The starting design was an antibody Fv, made of heavy-chain (HC) and light-chain (LC) variable domains, and it had no confidently modelled position on its target. That target was a sequence annotated as thymidylate synthase from an unclassified Sphingopyxis, possibly one domain of the protein. All structures and binding effects here were computed rather than measured, so they may be mistaken.

Target sequence: MMTETSVVARVDTMVSSEVDGEVVIMSIESGHFFRLNHSASRIWDLLDTPKDLATLCRHLGDRFEMDAADGQADVVEFVSAMQAKGLLTVN

Starting design: VH: QVQLVQSGSELKKPGASVKVSCKASEYTLTIRIINWVKQAPGQGFEWMGWIFPGIDAQTYAQGFTGRFVFSLDTSVSTAYLQISSLKAEDTATYYCANRSQGVLAYWGQGTTVTVSS VL: DVVMTQTPPSLPVNPGEPASISCRSSQSVLNFDGTNLLHWYLQKPGQSPQLLIYKASNLASGVPDRFSGSGSGTDFTLKISWVEAEDVGVYFCSQTLGLETTFGGGTKLEIK

Predicted starting complex, target first:
Amino acid sequence: MMTETSVVARVDTMVSSEVDGEVVIMSIESGHFFRLNHSASRIWDLLDTPKDLATLCRHLGDRFEMDAADGQADVVEFVSAMQAKGLLTVN
Amino acid sequence: QVQLVQSGSELKKPGASVKVSCKASEYTLTIRIINWVKQAPGQGFEWMGWIFPGIDAQTYAQGFTGRFVFSLDTSVSTAYLQISSLKAEDTATYYCANRSQGVLAYWGQGTTVTVSS
Amino acid sequence: DVVMTQTPPSLPVNPGEPASISCRSSQSVLNFDGTNLLHWYLQKPGQSPQLLIYKASNLASGVPDRFSGSGSGTDFTLKISWVEAEDVGVYFCSQTLGLETTFGGGTKLEIK
Repeated sequence: MMTETSVVARVDTMVSSEVDGEVVIMSIESGHFFRLNHSASRIWDLLDTPKDLATLCRHLGDRFEMDAADGQADVVEFVSAMQAKGLLTVN
Repeated sequence: QVQLVQSGSELKKPGASVKVSCKASEYTLTIRIINWVKQAPGQGFEWMGWIFPGIDAQTYAQGFTGRFVFSLDTSVSTAYLQISSLKAEDTATYYCANRSQGVLAYWGQGTTVTVSS
Repeated sequence: DVVMTQTPPSLPVNPGEPASISCRSSQSVLNFDGTNLLHWYLQKPGQSPQLLIYKASNLASGVPDRFSGSGSGTDFTLKISWVEAEDVGVYFCSQTLGLETTFGGGTKLEIK
């Protein structure tokens, strides 16, 4: 289960580029492509360096007008979904 | 405030397919997950899984990994549940629900699918 | 999977009397931010579920204060300090820790 100090990072076998403000990611391992919407693309950009969950929640709360408590739950859901698809790691 | 409006109830025969729609009034923050929930007549709720609009990715609960497909059409802010090879035990009311503030706060009105021969 | 066990399954109550419903989870639903992701819903006959209490003890908008929730970790209670006719329906607890959501089996509240 994630904690405030859990470190979120991009999976190193992913190659990404940006088209019209939206990130496209290719998994080298599976060959699958993922297109991130504008909101998800901004989150991916934040993870150009690994960040702990507390830091992610702060950035997203400010940018997407989320209440601090609600923003944390939504970020955990986002990170968990990305991890389930092999796009992010969580320590 | 999100409103979820689902398609109308359906009467189907075994072996047919059904596609339930769930239109959201607002998708301005697209990191929220859409959940699907089944309620058989006179029974409680079974969580079926979720679809994540941010990356168009799905996860299905155990028991819903076969004939059930979640999908999205973001151009019309609509999520879909498709059930193929319908069986009598698929007779239920199906709900879509959005999570907000860590809880399934917004529910559609439900779509009743009746499967009978 | 987090299993939610809800008791009693049926609760006949006279109008004006208190009611109490128990919900137990097979695992702690305590989030790392100190909140319990345990929620209560009422499904009135013919309707979709409506949120009554979120995060164990917070009343949802428009819910009368005769409803209250308590508990933490694995044991939670919904109380109605006095039951009114409009309270008839099936009450469900649910947990939302992580990406999975599970529900209690329901408690049917009936007026005697």

Numbering runs sequentially along each chain and follows no antibody scheme. Binder residues are marked HC or LC, and unmarked residues belong to the target. Each candidate was made from, and compared with, the best design up to that point, called the reference.

## Candidate 1: HC position 30

HC Thr30Leu, in CDR-H1, was predicted to leave binding about the same. The edit replaced a small polar side chain with a larger hydrophobic one. Whereas the starting design had no reliable pose from which to read contacts, the model of this candidate showed HC Leu30 hydrogen bonding through its backbone to Asn37 and resting against Ser39. Plausible contacts were thus no guarantee of a better design, and the starting sequence remained the reference.

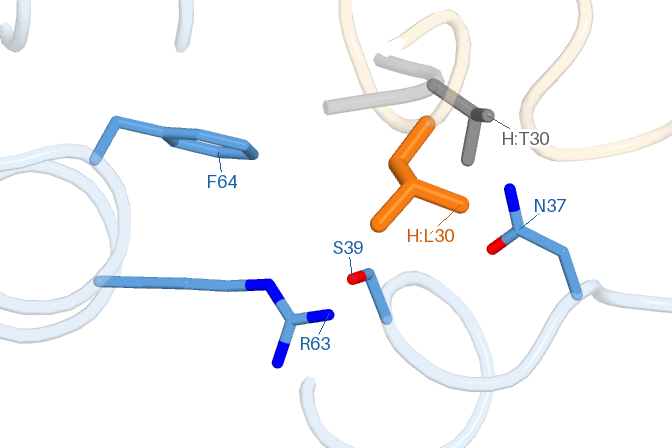
HC Thr30Leu near target Asn37, Ser39, Arg63 and Phe64, with the old side chain in gray, the new one in orange and target residues in blue. Each close-up shows one of several predicted models, with close polar atoms joined by dashes; only those that persist from model to model count as bonds in the text.

## Candidate 2: HC position 31

HC Ile31Asp, at the next position in CDR-H1, was predicted to improve binding greatly. The design now had a defined pose, in which HC Asp31 formed hydrogen bonds with Asn37 and Ser39 and packed against Phe78. These polar target residues lie where a loop runs into a helix. A short carboxylate can accept hydrogen bonds from amide and hydroxyl groups, which isoleucine's side chain cannot do, and this probably helped fix the antibody in place. The edit was carried forward in the new reference.

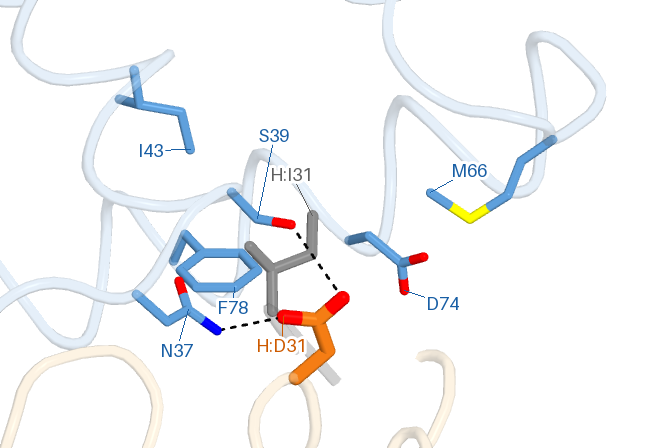
HC Ile31Asp with target Asn37, Ser39, Asp74 and Phe78.

## Candidate 3: HC position 102

HC Gly102Gln, in CDR-H3, made no appreciable difference to predicted binding. HC Gly102 had formed a backbone hydrogen bond to Glu77, whereas the glutamine lay against Ala73 and Glu77, a turn apart on a target helix. The added packing may have roughly offset the missing hydrogen bond. The reference kept its glycine.

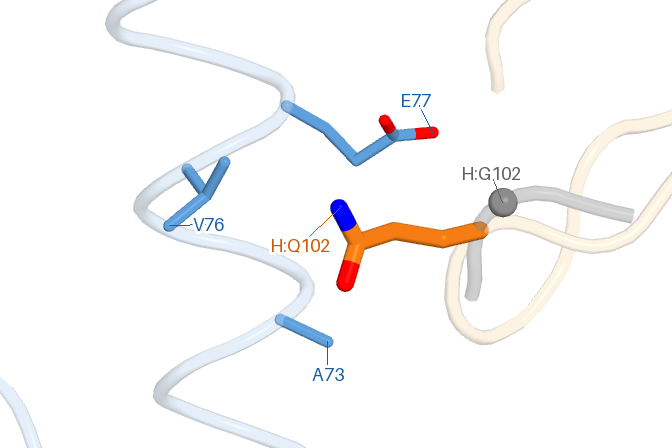
HC Gly102Gln with target Ala73, Val76 and Glu77.

## Candidate 4: LC position 32

LC Phe32Leu, in CDR-L1, was predicted to impair binding severely. In the reference, the phenylalanine ring sat against Met2 and Thr3 at the target's N-terminus. With leucine, the complex could no longer be modelled with confidence. Both side chains are hydrophobic, but leucine is branched where phenylalanine is flat, so shape may have mattered. The small contact that was lost did not by itself explain so large an effect, and the edit was dropped.

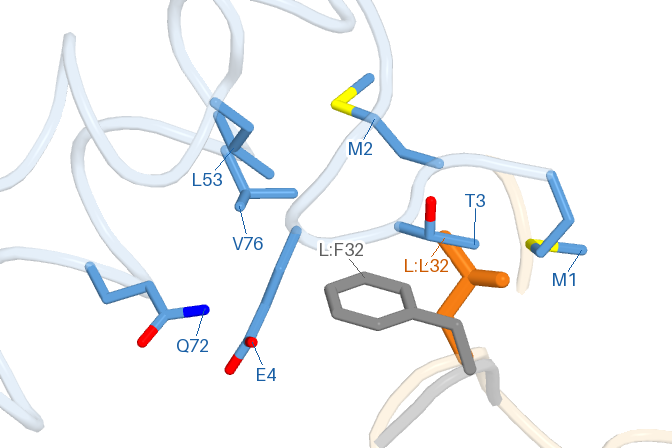
LC Phe32Leu, laid onto the earlier design's pose, with target Met2, Thr3, Glu4, Leu53, Gln72 and Val76.

## Candidate 5: HC position 101

HC Gln101Arg, in CDR-H3, was predicted to improve binding. The glutamine had hydrogen bonded to Asp70. Arginine formed a salt bridge with that residue, packed against both it and Ala73, and made a backbone hydrogen bond to Glu77. This helix is acidic, carrying Asp70, Asp74 and Glu77, so a long, positively charged side chain was a likely match for it. The edit joined HC Ile31Asp in the reference.

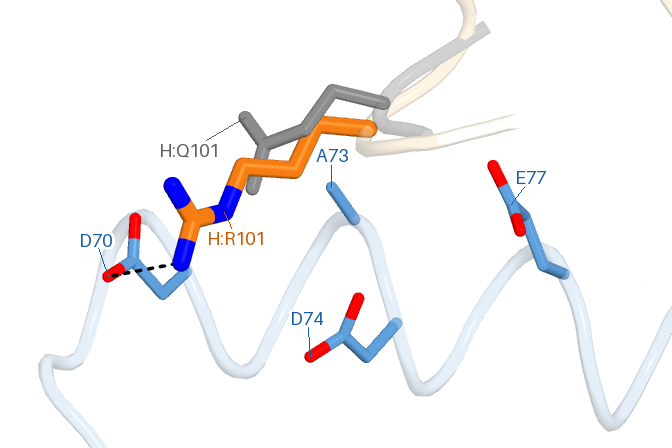
HC Gln101Arg with target Asp70, Ala73, Asp74 and Glu77.

## Candidate 6: HC position 54

A large loss of binding was predicted for HC Gly54Leu, in CDR-H2. HC Gly54 had formed a backbone-to-backbone hydrogen bond with Asn37, and the leucine variant had no dependable pose. Such a bond brings the main chains close together, which may leave little room for a side chain. Glycine also permits backbone angles that are costly for other residues. Either property could have mattered, and the glycine stayed.

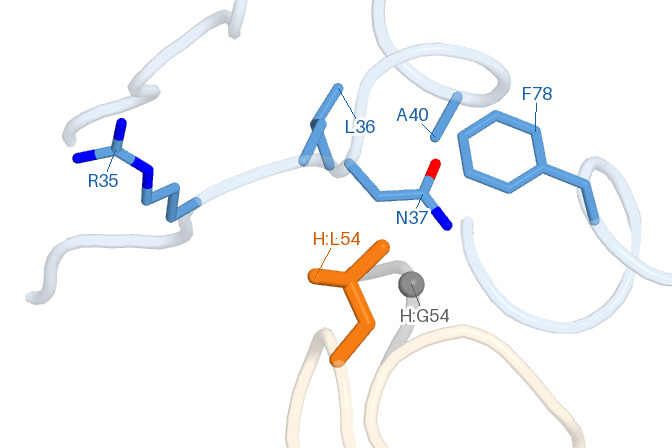
HC Gly54Leu with target Arg35, Leu36, Asn37, Ala40 and Phe78.

## Candidate 7: HC position 55

HC Ile55Ser, also in CDR-H2, was predicted to impair binding sharply. The isoleucine had nestled against Leu36, on a strand, and Ala81 and Met82, on a helix, which together form a hydrophobic patch. With serine, the antibody's placement became uncertain. A small hydroxyl-bearing side chain would cover much less of that patch and bring a polar group into nonpolar surroundings, the likely reason for the loss. The reference was unchanged.

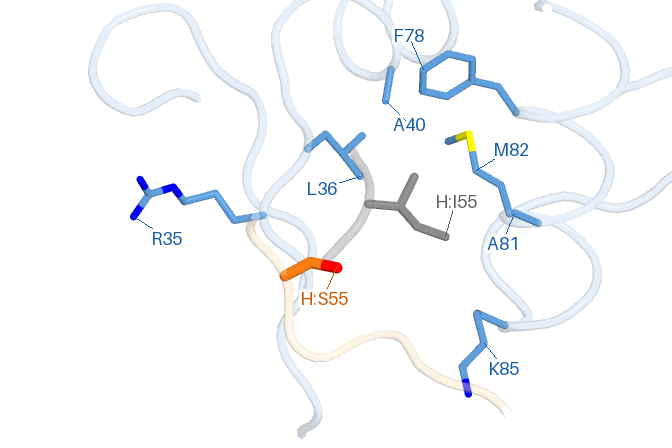
HC Ile55Ser, laid onto the earlier design's pose, with target Leu36, Phe78, Ala81, Met82 and Lys85.

## Candidate 8: HC position 101

HC Arg101Leu was predicted to impair binding substantially. The arginine had supplied a salt bridge to Asp70, packing on Asp70 and Ala73, and a backbone hydrogen bond to Glu77. No convincing pose emerged with leucine. Glutamine had supported a pose and arginine had done better, which suggested that this position needed a polar tip for the acidic helix, ideally a positive one. Hydrophobic bulk alone did not appear to serve, and arginine was retained.

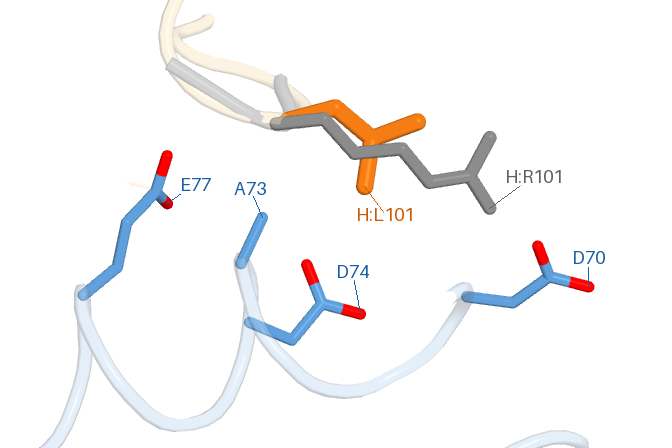
HC Arg101Leu with target Asp70, Ala73, Asp74 and Glu77.

## Candidate 9: HC position 57

With HC Ala57Tyr, in CDR-H2, predicted binding fell steeply. The alanine had packed against Phe34 and Lys85, and the tyrosine variant could not be placed reliably. An aromatic ring might seem a good partner for a phenylalanine and for the long stem of a lysine. However, a methyl group already reached both, so there was probably too little space for a ring. The edit was not kept.

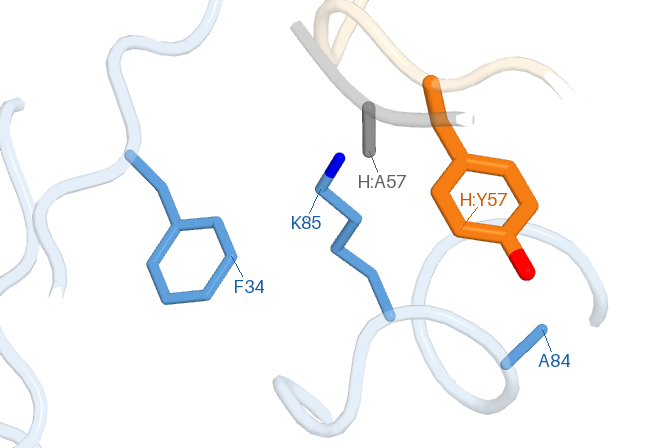
HC Ala57Tyr with target Phe34, Ala84 and Lys85.

## Candidate 10: HC position 99

HC Arg99Lys, in CDR-H3, was predicted to impair binding markedly. Arginine had both packed against Glu77 and formed a salt bridge with it, whereas lysine kept only the packing. Contacts shifted elsewhere too. HC Ile55 left Ala81 and met Lys85 and Leu87, HC Asp56 lost Arg35, HC Ala57 lost Phe34, and HC Ile33 came against Glu77.

Positive charge alone was apparently insufficient. Arginine reaches farther than lysine and has a flat guanidinium group well suited to pairing with a carboxylate, and that pairing may have helped hold CDR-H2 in register. The reference kept HC Arg99.

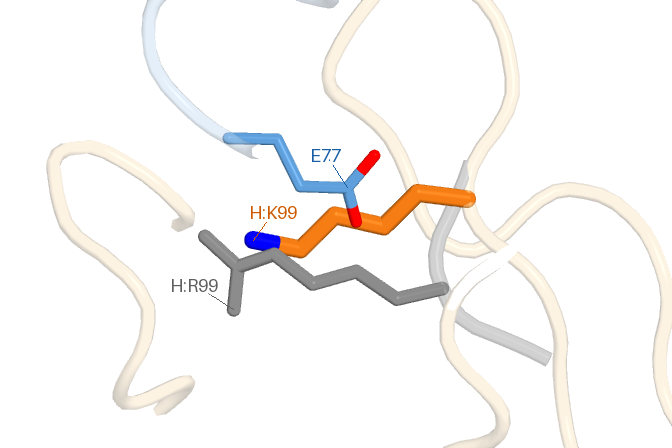
HC Arg99Lys with target Glu77.

## Candidate 11: HC position 54

HC Gly54Lys was predicted to impair binding heavily. The reference's backbone-to-backbone hydrogen bond with Asn37 again gave way to a model with no trustworthy pose. A flexible, charged side chain had now fared as poorly as a hydrophobic one. The shared result pointed to limited space or a need for glycine's backbone freedom, more than to any particular side-chain chemistry. The edit was discarded.

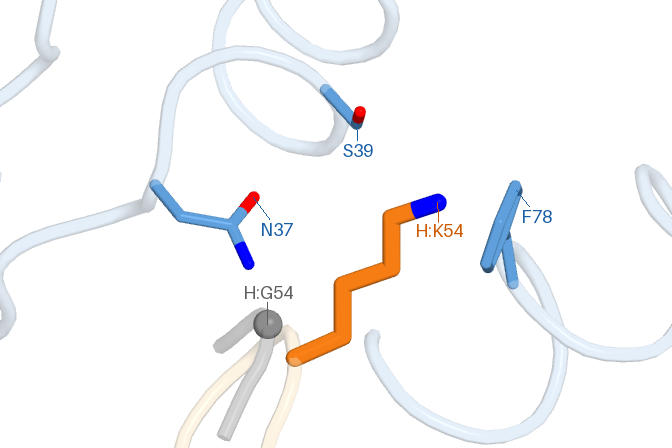
HC Gly54Lys with target Asn37, Ser39 and Phe78.

## Candidate 12: HC position 57

For HC Ala57Leu, the prediction was much weaker binding. Alanine had fitted against Phe34 and Lys85, while leucine left the complex without a settled arrangement. Leucine is smaller than tyrosine and purely nonpolar, yet it too was poorly tolerated. Size was the simplest explanation for both results, and alanine remained in the reference.

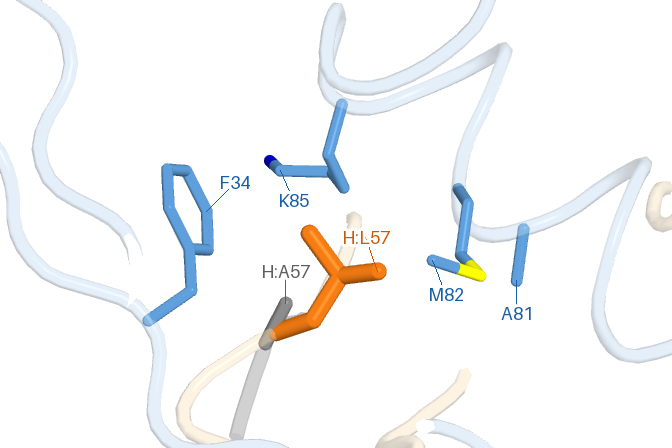
HC Ala57Leu, laid onto the earlier design's pose, with target Phe34, Ala81, Met82 and Lys85.

## Candidate 13: HC position 102

HC Gly102Gln, now made in a reference containing HC Arg101, was predicted to improve binding. As before, the glycine's backbone hydrogen bond to Glu77 was replaced by glutamine packing on Ala73 and Glu77. HC Arg101 also lost its own backbone hydrogen bond to Glu77.

The same edit had been neutral beside HC Gln101, so its value seemed to depend on its neighbour. Perhaps arginine positioned the loop so that the extra packing counted for more, though the contacts did not establish this. The edit was carried forward.

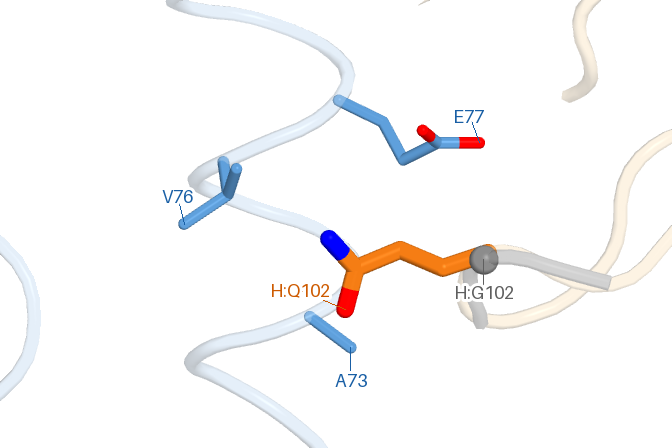
HC Gly102Gln with target Ala73, Val76 and Glu77.

## Candidate 14: HC position 30

HC Thr30Ser was predicted to have little effect on binding. Threonine and serine made the same backbone hydrogen bond to Asn37, as leucine had earlier. A contact made by the main chain can survive a change of side chain, which probably explained the tolerance at this position. The reference kept threonine.

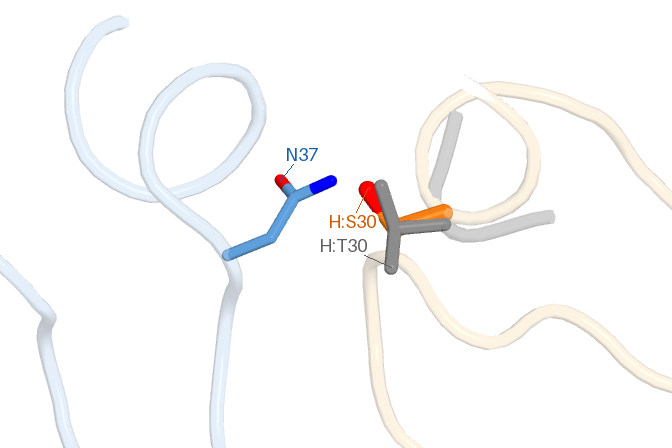
HC Thr30Ser with target Asn37.

## Candidate 15: LC position 33

Predicted binding was essentially unchanged by LC Asp33Asn, in CDR-L1. Both aspartate and asparagine only grazed Gln72, and elsewhere HC Arg101 lost its packing on Ala73. The edit removed a negative charge while preserving size, but at the rim of the interface that charge seemed to matter little. It was not adopted.

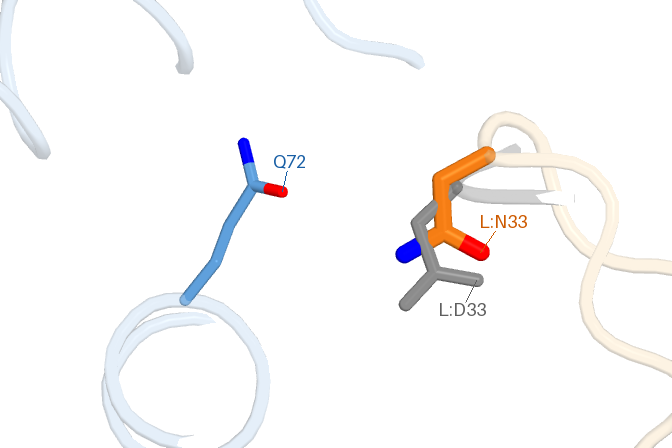
LC Asp33Asn with target Gln72.

## Candidate 16: LC position 32

LC Phe32Gly was predicted to leave binding roughly as it was. In this reference, the ring packed against Met2, Thr3, Glu4, Leu53, Gln72 and Val76, whereas glycine merely brushed Met1, Met2 and Thr3. New salt bridges appeared elsewhere, from HC Arg101 to Glu65 and from LC Lys55 to Asp70, and these may have compensated.

The ring was therefore dispensable here, despite its broad contact. Why leucine had done so much worse remained unclear, particularly as it had been tried in an earlier reference. Phenylalanine was kept.

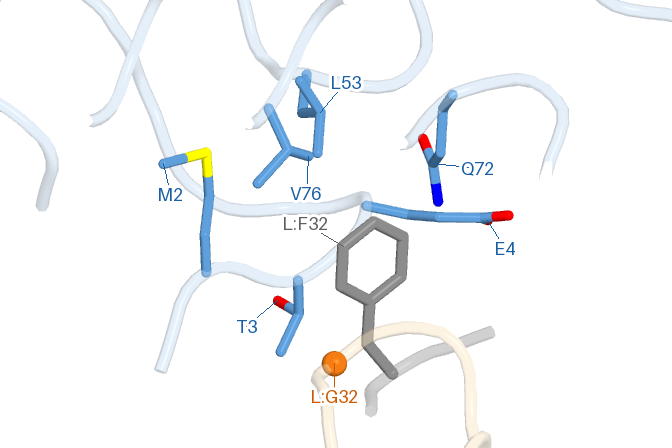
LC Phe32Gly with target Met2, Thr3, Glu4, Leu53, Gln72 and Val76.

## The resulting design

The best design overall was candidate 13, carrying HC Ile31Asp + HC Gln101Arg + HC Gly102Gln. It had a confidently modelled interface and was predicted to bind far better than the starting design.

Final design: VH: QVQLVQSGSELKKPGASVKVSCKASEYTLTDRIINWVKQAPGQGFEWMGWIFPGIDAQTYAQGFTGRFVFSLDTSVSTAYLQISSLKAEDTATYYCANRSRQVLAYWGQGTTVTVSS VL: DVVMTQTPPSLPVNPGEPASISCRSSQSVLNFDGTNLLHWYLQKPGQSPQLLIYKASNLASGVPDRFSGSGSGTDFTLKISWVEAEDVGVYFCSQTLGLETTFGGGTKLEIK

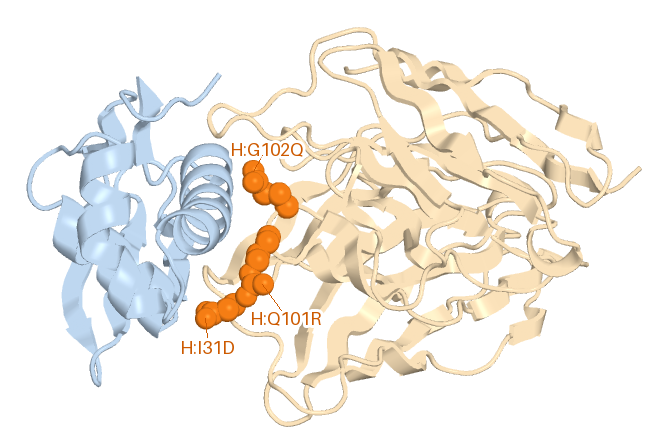
The whole final complex, with the target in pale blue, the binder in pale orange and the side chains that differ from the start as orange spheres.

## What the predictions favored

The heavy chain carried most of the interface. Near Asn37 and Ser39, the predictions favored a short hydrogen-bond acceptor, HC Asp31, supported by backbone bonds from HC Thr30 and HC Gly54. The patch around Leu36, Ala81 and Met82 called for a hydrophobic side chain such as HC Ile55, with a small HC Ala57 against Phe34 and Lys85. HC Trp50, HC Phe52 and LC Leu99 also packed around Ala81, but were never varied.

Along the acidic helix, the predictions favored arginine at HC 99, paired with Glu77, and at HC 101, with glutamine beside it at HC 102. In the final model HC Arg101 lay against Ala73 and Asp74 without its earlier salt bridge to Asp70, so its benefit may have reflected a general fit to this acidic surface.

HC 30 and LC 33 tolerated the changes tried, and LC 32 accepted glycine. The edits to avoid, according to the predictions, were added bulk at HC 54 or HC 57, a small polar residue at HC 55, lysine at HC 99, and leucine at HC 101 or LC 32.